The site on this ToxN/AbiQ family toxin, from a type III toxin-antitoxin system of Alkaliphilus oremlandii, posed a mixed chemical problem. It was built largely of loops, with charged and polar side chains lying among hydrophobic ones. A binder had to cover the greasy patches while replacing the hydrogen bonds of any water it displaced.

Target sequence: MRLVIQSELGFFLTHFFMGRETMDKLKFYEINTNYIQYLKKYDHRVPNIDYKEHNKFLCGVVLDVNGNKYYAPVSSLCKEQQTNFIIKNNKGKSIASLRLSFMLPVPDRVLTIKNFKDEDYKYRRLLMEELKYLVFCQENGQ

Starting nanobody (VHH): QVQLQESGGGLVQAGGSLRLSCAASGSISSFNSVGWYRQAPGKQREFVAISILGVIKAAGSVKGRFTISRDNAKNTVYLQMNSLEPEDTAVYYCNVEKDYGSYWGQGTQVTVSA

Structure prediction before any mutation:
């Protein structure tokens, strides 16, 4: 597999990860729904994350600014655009994206690490593939 | 949902400057991202500059020459273009992303003569 940073935003994300001496391994998280609904009343930039067949989840930490940790939604949308970090499987097929335009700062206390074991088999395998790709990119400076 | 109107394009000699404006319906402080893209004849639309939560990035080909900014009081996003080159000739589009939606203006023509 060729290492590819095809969009300027992909390069942009790499700078965020490498701007810190210590980088926590990327994980998937669920956010407390009451907290997100509360935030939406005060900040129009907060995305609607409780709207779909599967609950939306976040990937982080994608950016840390002065201790404010940012998390970005993962979506099945594979549209190439500068604000999407495309997630690929081991055959190079686009299978999801990390939606960086919709990243938000979230305190640790309202996040729960997403447990893949509660999902049906097909969805669990997809989540594992997505996370594997993201961690590979993180570890290789992509 | 979000309507965008670009302005400020035109004909300029190489080495000159232009400032593009993008007026938006709705408050620009509520947008997740604001950005500029361009499309030259016969080419695909390409990234120029973006601002996500105040973090700014420009394409390598325009880095140091083009600057994205915003004025919340005028509810307007800008692209300052300096040291223009003929290769910058294109239709320039404003893009915003809000609430998982992506919205585009109609574009403004920039033509840089040698």
């Amino acid at each position: 597999m060729r290492l590819v940073i095809q969009s300027e935003l992909g390069f942009f994300l790499t700078h965020f990860f490498m701007g810190r001496e210590t980088m926590d391994k990327l994980k998937f998280y669920e956010i407390n729904t009451n907290y997100i609904q509360y935030l939406k009343k005060y900040d129009h930039r907060v995305p609607n994350i409780d709207y779909k067949e599967h609950n939306k989840f976040l990937c982080g930490v994608v950016l840390d600014v002065n201790g404010n940790k940012y998390y970005a939604p993962v979506s099945s949308l594979c549209k190439e655009q500068q604000t999407n970090f495309i997630i690929k499987n081991n055959k190079g097929k686009s299978i999801a994206s990390l939606r960086l335009s919709f990243m938000l700062p979230v305190p640790d206390r309202v996040l729960t690490i997403k447990n893949f074991k509660d999902e049906d088999y097909k969805y669990r395998r997809l989540l594992m593939e997505e996370l594997k790709y993201l961690v590979f990119c993180q570890e290789n400076g992509q | 949902q979000v309507q965008l109107q670009e302005s400020g394009g035109g004909l300029v000699q190489a080495g000159g400057s232009l400032r593009l404006s993008c007026a938006a319906s709705g408050s620009i402080s509520s947008f997740n991202s604001v950005g500029w893209y361009r499309q030259a004849p016969g080419k695909q639309r390409e990234f120029v500059a973006i601002s996500i939560l105040g973090v700014i990035k420009a394409a390598g080909s325009v880095k140091g020459r083009f600057t994205i900014s915003r004025d919340n009081a005028k509810n307007t996003v800008y692209l300052q273009m300096n040291s223009l080159e003929p290769e910058d000739t294109a239709v320039y589009y404003c893009n915003v992303e809000k609430d998982y939606g992506s919205y585009w203006g109609q574009g403004t023509q920039v033509t840089v003569s040698a």

All structures and outcomes here were model predictions, and none was checked by experiment. Residues were numbered sequentially along each chain, without an antibody scheme. Each variant was compared with the parent sequence, the best design up to that point. Mutated residues always belonged to the binder, and their contact partners to the target.

The first variant combined S33L in CDR1 with K57P in CDR2. S33 had hydrogen-bonded to target S101, and K57 had rested against target F12. The pair was predicted to diminish binding sharply, and no reliable pose emerged. Losing the hydroxyl or constraining the backbone with proline could each have contributed.

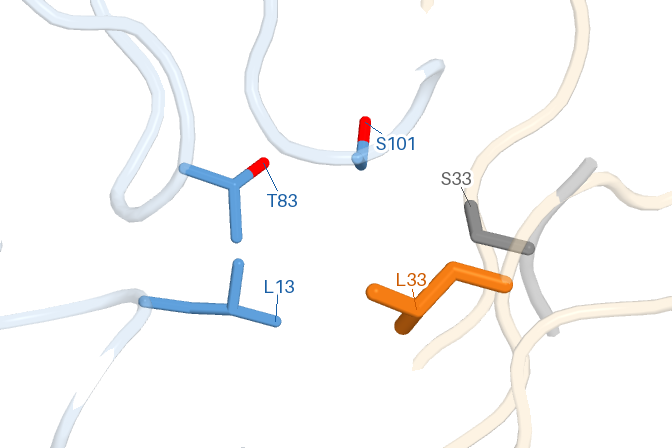
S33L beside target L13, T83 and S101, with the old side chain gray, the new one orange and target residues blue. Here and below, any dashes link polar atoms that lie close in one sampled model; the text follows the consensus of the predictions, so the two can differ.

E97T changed a CDR3 glutamate that had hydrogen-bonded to target Q81, T83 and S101. Predicted binding fell steeply, and the complex could not be modelled with confidence. Short, neutral threonine probably could not replace a carboxylate that accepted hydrogen bonds from several directions.

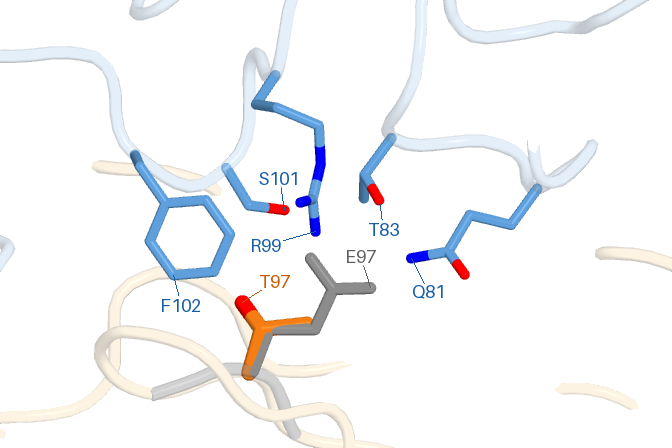
E97T overlaid on the parent pose, with target Q81, T83, R99 and S101.

E97V altered the same glutamate, together with K98R at a neighbor that had no stable target contact. This variant was predicted to diminish binding greatly, with no dependable pose. Valine's inability to hydrogen-bond through its side chain was a plausible cause, although the arginine was not tested separately.

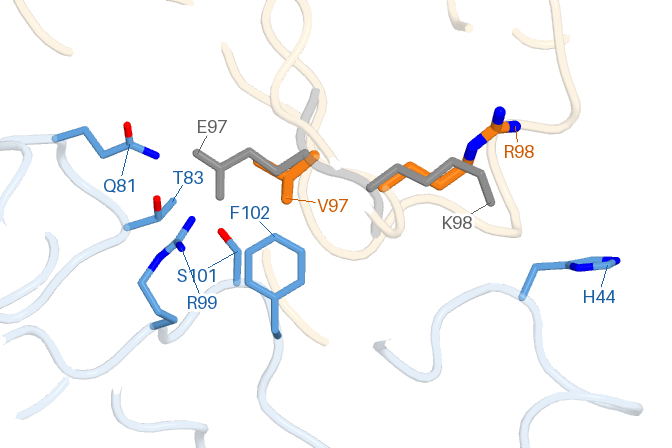
E97V and K98R overlaid on the parent pose, with target H44, Q81, T83 and S101.

L53I in CDR2 came with S102P in CDR3. L53 had lain against target R45, Y70 and M103, while binder S102 only grazed Q81. A large loss of binding was predicted, and the placement became uncertain. Earlier branching in isoleucine might have spoiled the fit, or proline might have distorted CDR3.

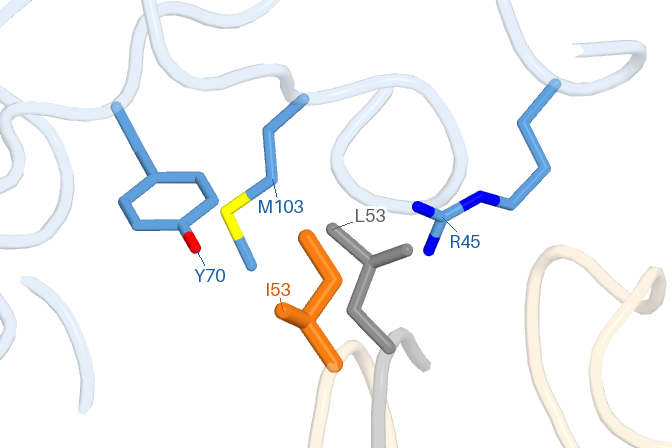
L53I with target R45, Y70 and M103.

I50Y and K57V both changed CDR2, where I50 had brushed target T83 and K57 had leaned on F12. Together they were predicted to diminish binding. Without a trustworthy pose, crowding by the tyrosine could not be distinguished from loss of the lysine's reach.

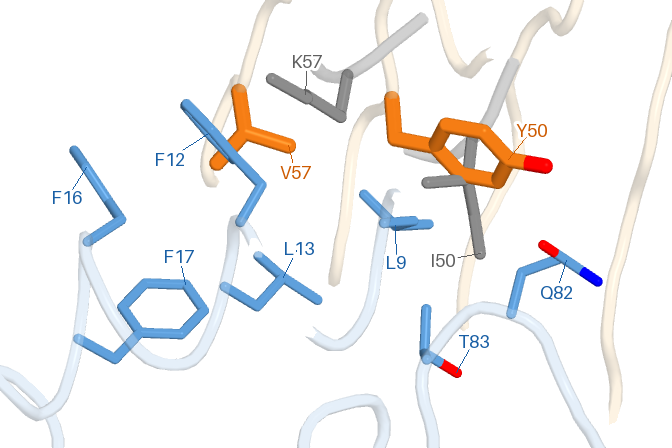
I50Y and K57V with target F12, L13, Q82 and T83.

I52S shrank a CDR2 residue that had packed against target L100, S101 and M103. It was paired with Y100F in CDR3, whose tyrosine had contacted target P47, N48 and F102. The combination was predicted to boost binding and became the parent sequence.

The pose shifted, leaving S52 only lightly touching target S101. Binder F100 nestled among target P47, I49, K56, P73 and F102, and its backbone hydrogen-bonded to R99. Binder N32 and Y37 gained hydrogen bonds to the backbones of target S101 and Q82, respectively, while S33 lost its bond to S101. Removing the hydroxyl may have suited the largely hydrophobic pocket, and the smaller serine may have allowed the shift, but neither effect was isolated.

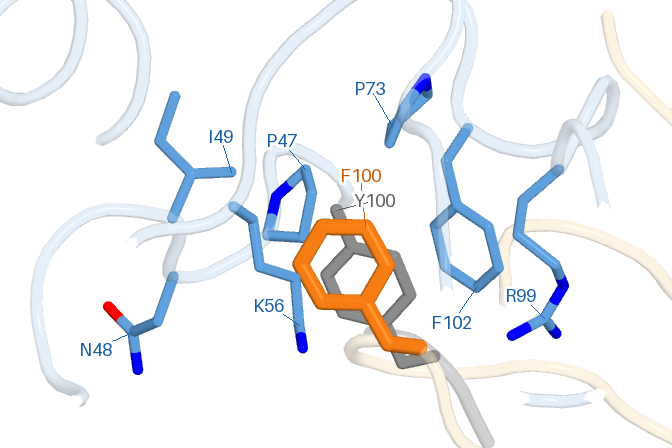
Y100F with target P47, I49, K56, P73, R99 and F102.

S33D was combined with N95V in CDR3. S33 now only skimmed target T83 and S101, whereas N95 hydrogen-bonded to Q81. Modelled binding dropped heavily, and no convincing pose was found. The variant removed a polar partner and may also have put a repulsive charge near binder E97.

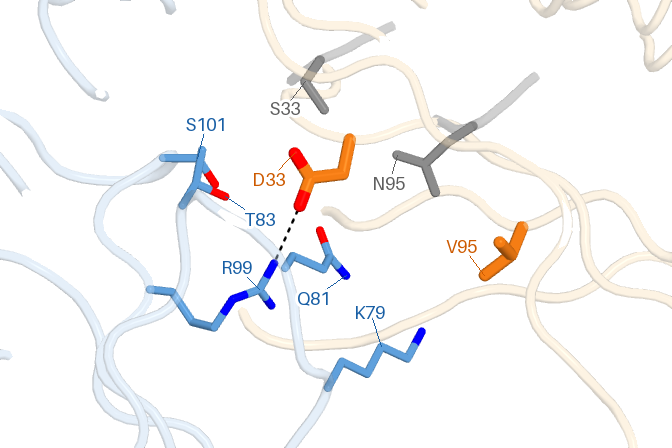
S33D and N95V with target Q81, T83, R99 and S101.

N95I and E97L made both CDR3 positions hydrophobic. Each had hydrogen-bonded to target Q81, and E97 also bonded to T83 and S101 and formed a salt bridge with R99. The mutations were predicted to diminish binding severely. No pose was dependable, but hydrocarbon side chains would likely have left these polar target groups unsatisfied.

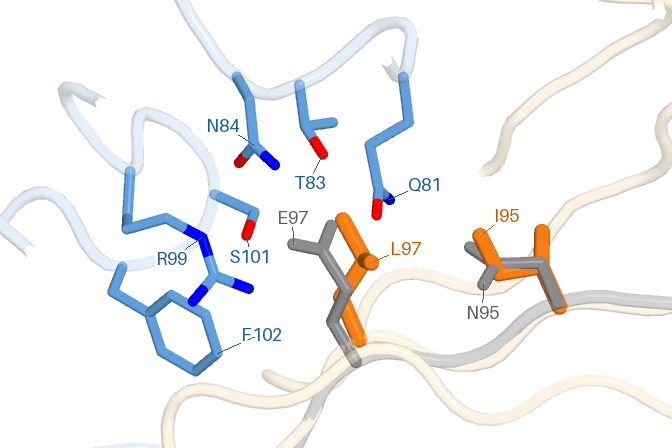
N95I and E97L overlaid on the parent pose, with target Q81, T83, R99 and S101.

In CDR1, F31Y accompanied N32D. F31 had scarcely met target R45, while N32 hydrogen-bonded to the backbones of R45 and S101 and packed against F102. The prediction was for much weaker binding, with no settled pose. Aspartate lacks asparagine's donor group, which backbone carbonyls may have required, though the tyrosine's share remained unknown.

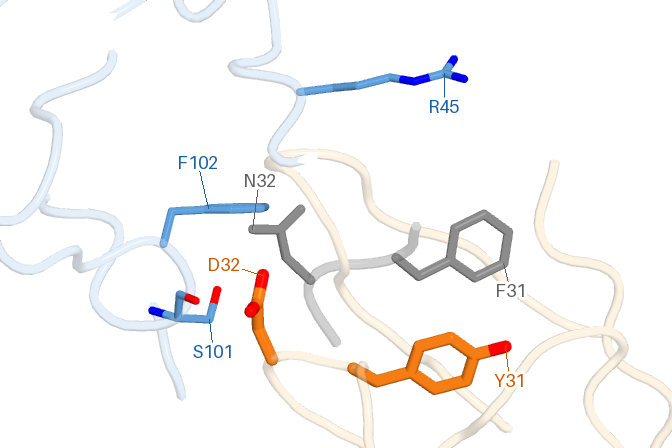
F31Y and N32D with target R45, S101 and F102.

G101D added a side chain at a CDR3 glycine in glancing contact with target R99 and F102. Despite the nearby positive charge, it was predicted to diminish binding strongly, and the pose became unreliable. The loop perhaps needed glycine's small size or backbone freedom.

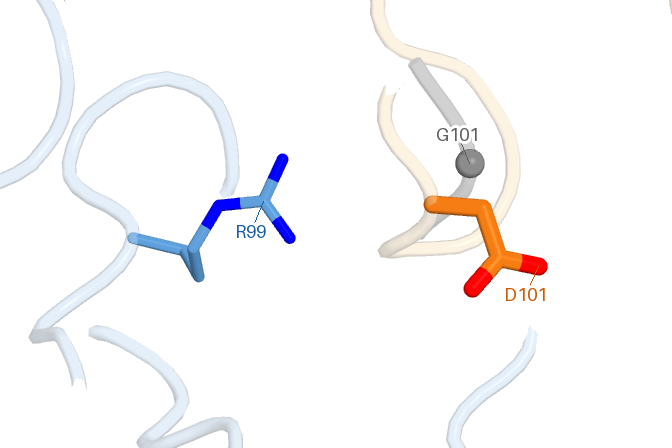
G101D with target R99.

N32H replaced the asparagine bonded to the target backbone at R45 and S101, and D99T replaced a CDR3 aspartate bonded to the backbone of N48. Predicted binding suffered badly, and no credible complex resulted. Both replacements were polar, but their different shapes may have missed these backbone groups.

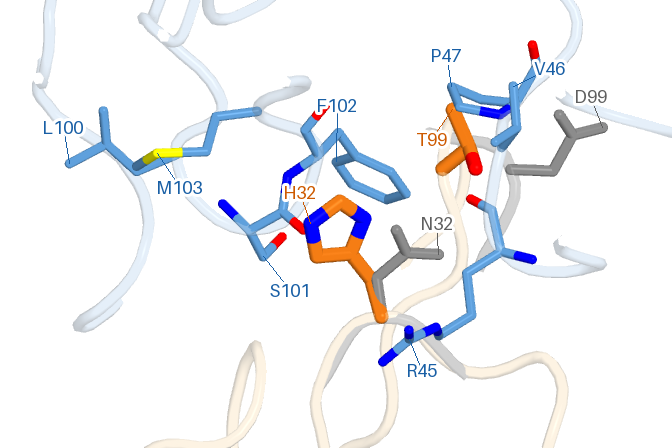
N32H and D99T overlaid on the parent pose, with target R45, P47, S101 and F102.

F100M exchanged the ring lying among target P47, I49, K56, P73 and F102 for a flexible thioether chain. This mutation was predicted to boost binding and joined the parent sequence. Methionine kept P47, P73, F102 and the backbone hydrogen bond to R99, and now packed against R99 too, while the I49 and K56 contacts dropped away. It probably adapted to the pocket better than a rigid ring.

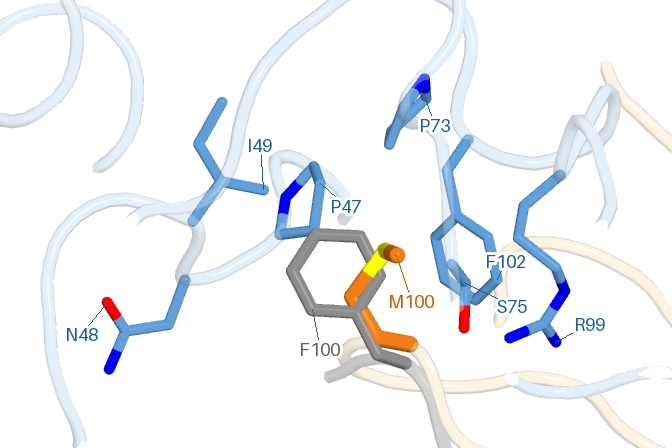
F100M with target P47, I49, P73, R99 and F102.

D99W put an indole in place of the aspartate bonded to the backbone of target N48. The model predicted a major decline in binding and could not place the nanobody reliably. Loss of that hydrogen bond was a likely reason, possibly compounded by bulk.

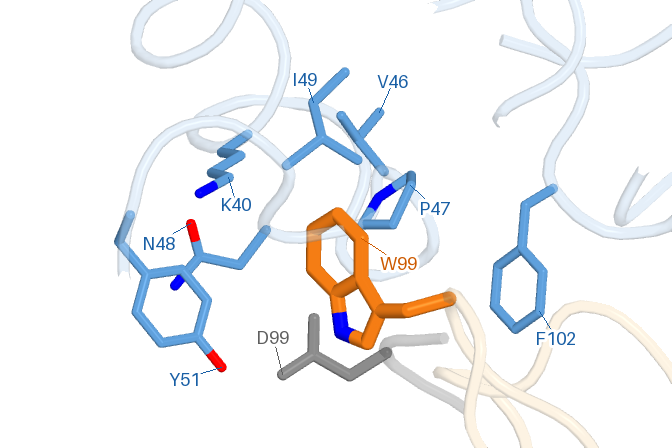
D99W overlaid on the parent pose, with target P47, N48 and I49.

A58Y changed a CDR2 residue with no lasting target contact, while E97D shortened the acid that engaged target Q81, T83, S101 and R99. The pair was predicted to boost binding, and both mutations entered the parent sequence. D97 preserved the hydrogen bonds and salt bridge and added packing against S101, whereas Y58 still made no steady contact. Binder G101 gained a backbone hydrogen bond to target R99, and N95 lost its bond to Q81. The shorter acid may have drawn CDR3 closer, but an indirect effect of Y58 could not be excluded.

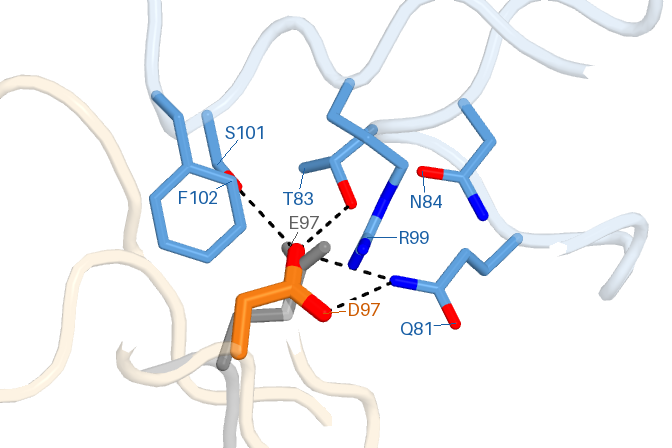
E97D with target Q81, T83, R99, S101 and F102.

S30E lengthened a CDR1 residue at the fringe of target H44 and R45. It was predicted to leave binding essentially unchanged, and the parent sequence was kept. The glutamate lay against H44 without forming a salt bridge to R45, which suggested an exposed position where charge added little.

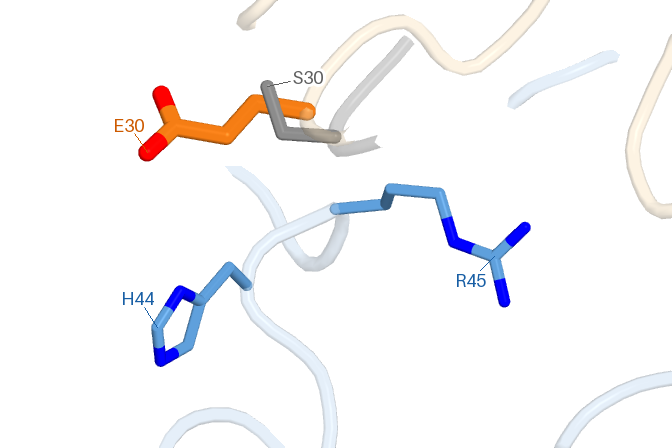
S30E with target H44 and R45.

V55F in CDR2 was tried with K98L in CDR3. V55 had packed against target L9 and G10, and K98 had only slight contact with H44 and F102. Binding was predicted to diminish drastically, with no secure pose. Phenylalanine might have been too large against the target helix, or leucine might have disturbed CDR3.

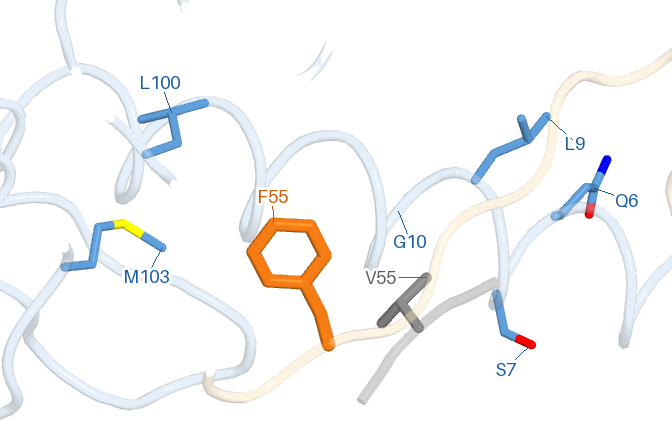
V55F with target L9, G10, L100 and M103.

S33L was paired with M100Y. S33 had grazed target T83 and S101, while M100 now contacted P47, K56, P73, R99 and F102. These mutations were predicted to diminish binding substantially. L33 packed against T83 and S101, and Y100 reached target F57 but no longer packed against K56 or R99. Binder D97 lost its hydrogen bond to T83, and binder Y37 and K57 lost their packing against Q81 and T14. Either larger side chain could have pushed the surfaces apart.

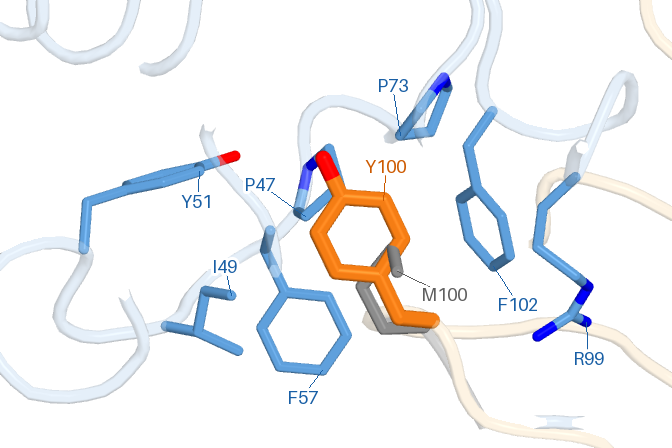
M100Y with target P47, F57, P73, R99 and F102.

F31D placed an acid at the CDR1 position that only brushed target R45. A steep fall in binding was predicted, and no believable pose remained. So slight a contact did not explain the loss; the ring may instead have supported the loop's shape.

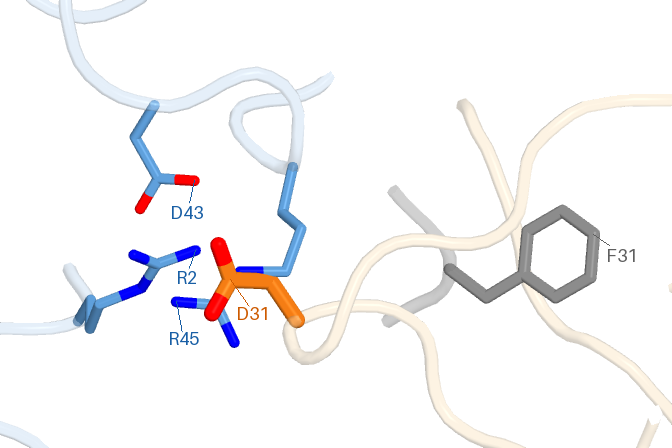
F31D overlaid on the parent pose, with target D43 and R45.

The best design carried I52S, A58Y, E97D and Y100M, the last reached through phenylalanine. It had a confidently modelled interface and was predicted to bind far better than the starting nanobody.

Final sequence: QVQLQESGGGLVQAGGSLRLSCAASGSISSFNSVGWYRQAPGKQREFVAISSLGVIKYAGSVKGRFTISRDNAKNTVYLQMNSLEPEDTAVYYCNVDKDMGSYWGQGTQVTVSA

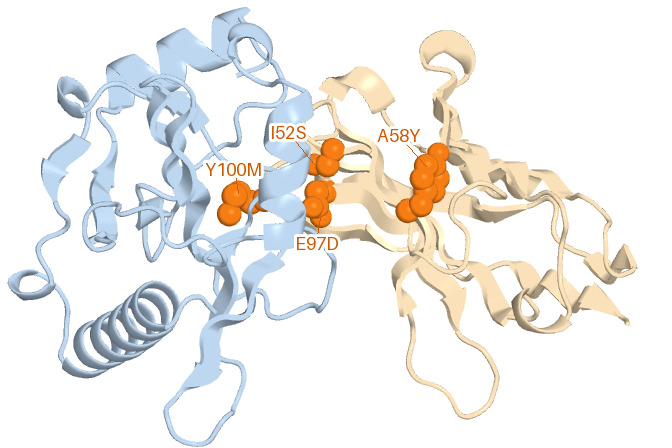
The whole final complex, with the target pale blue, the binder pale orange and side chains differing from the start as orange spheres.

Overall, the predictions favored an acid at binder position 97 to engage target Q81, T83, R99 and S101, with aspartate in the best design. At position 100 they favored a flexible hydrophobic residue against target P47, P73 and F102. Binder N32 and D99 supplied compact polar groups for the target backbone, and glycine suited position 101. Around this core, binder I50, L53 and V55 provided aliphatic packing, while Y37, F47 and K57 met target Q82.

The predictions argued against neutral residues at binder position 97, tryptophan at 99, and aspartate at 31 or 101. Evidence against changing N32, enlarging S33 or V55, and introducing prolines was less direct, because those mutations only appeared in pairs.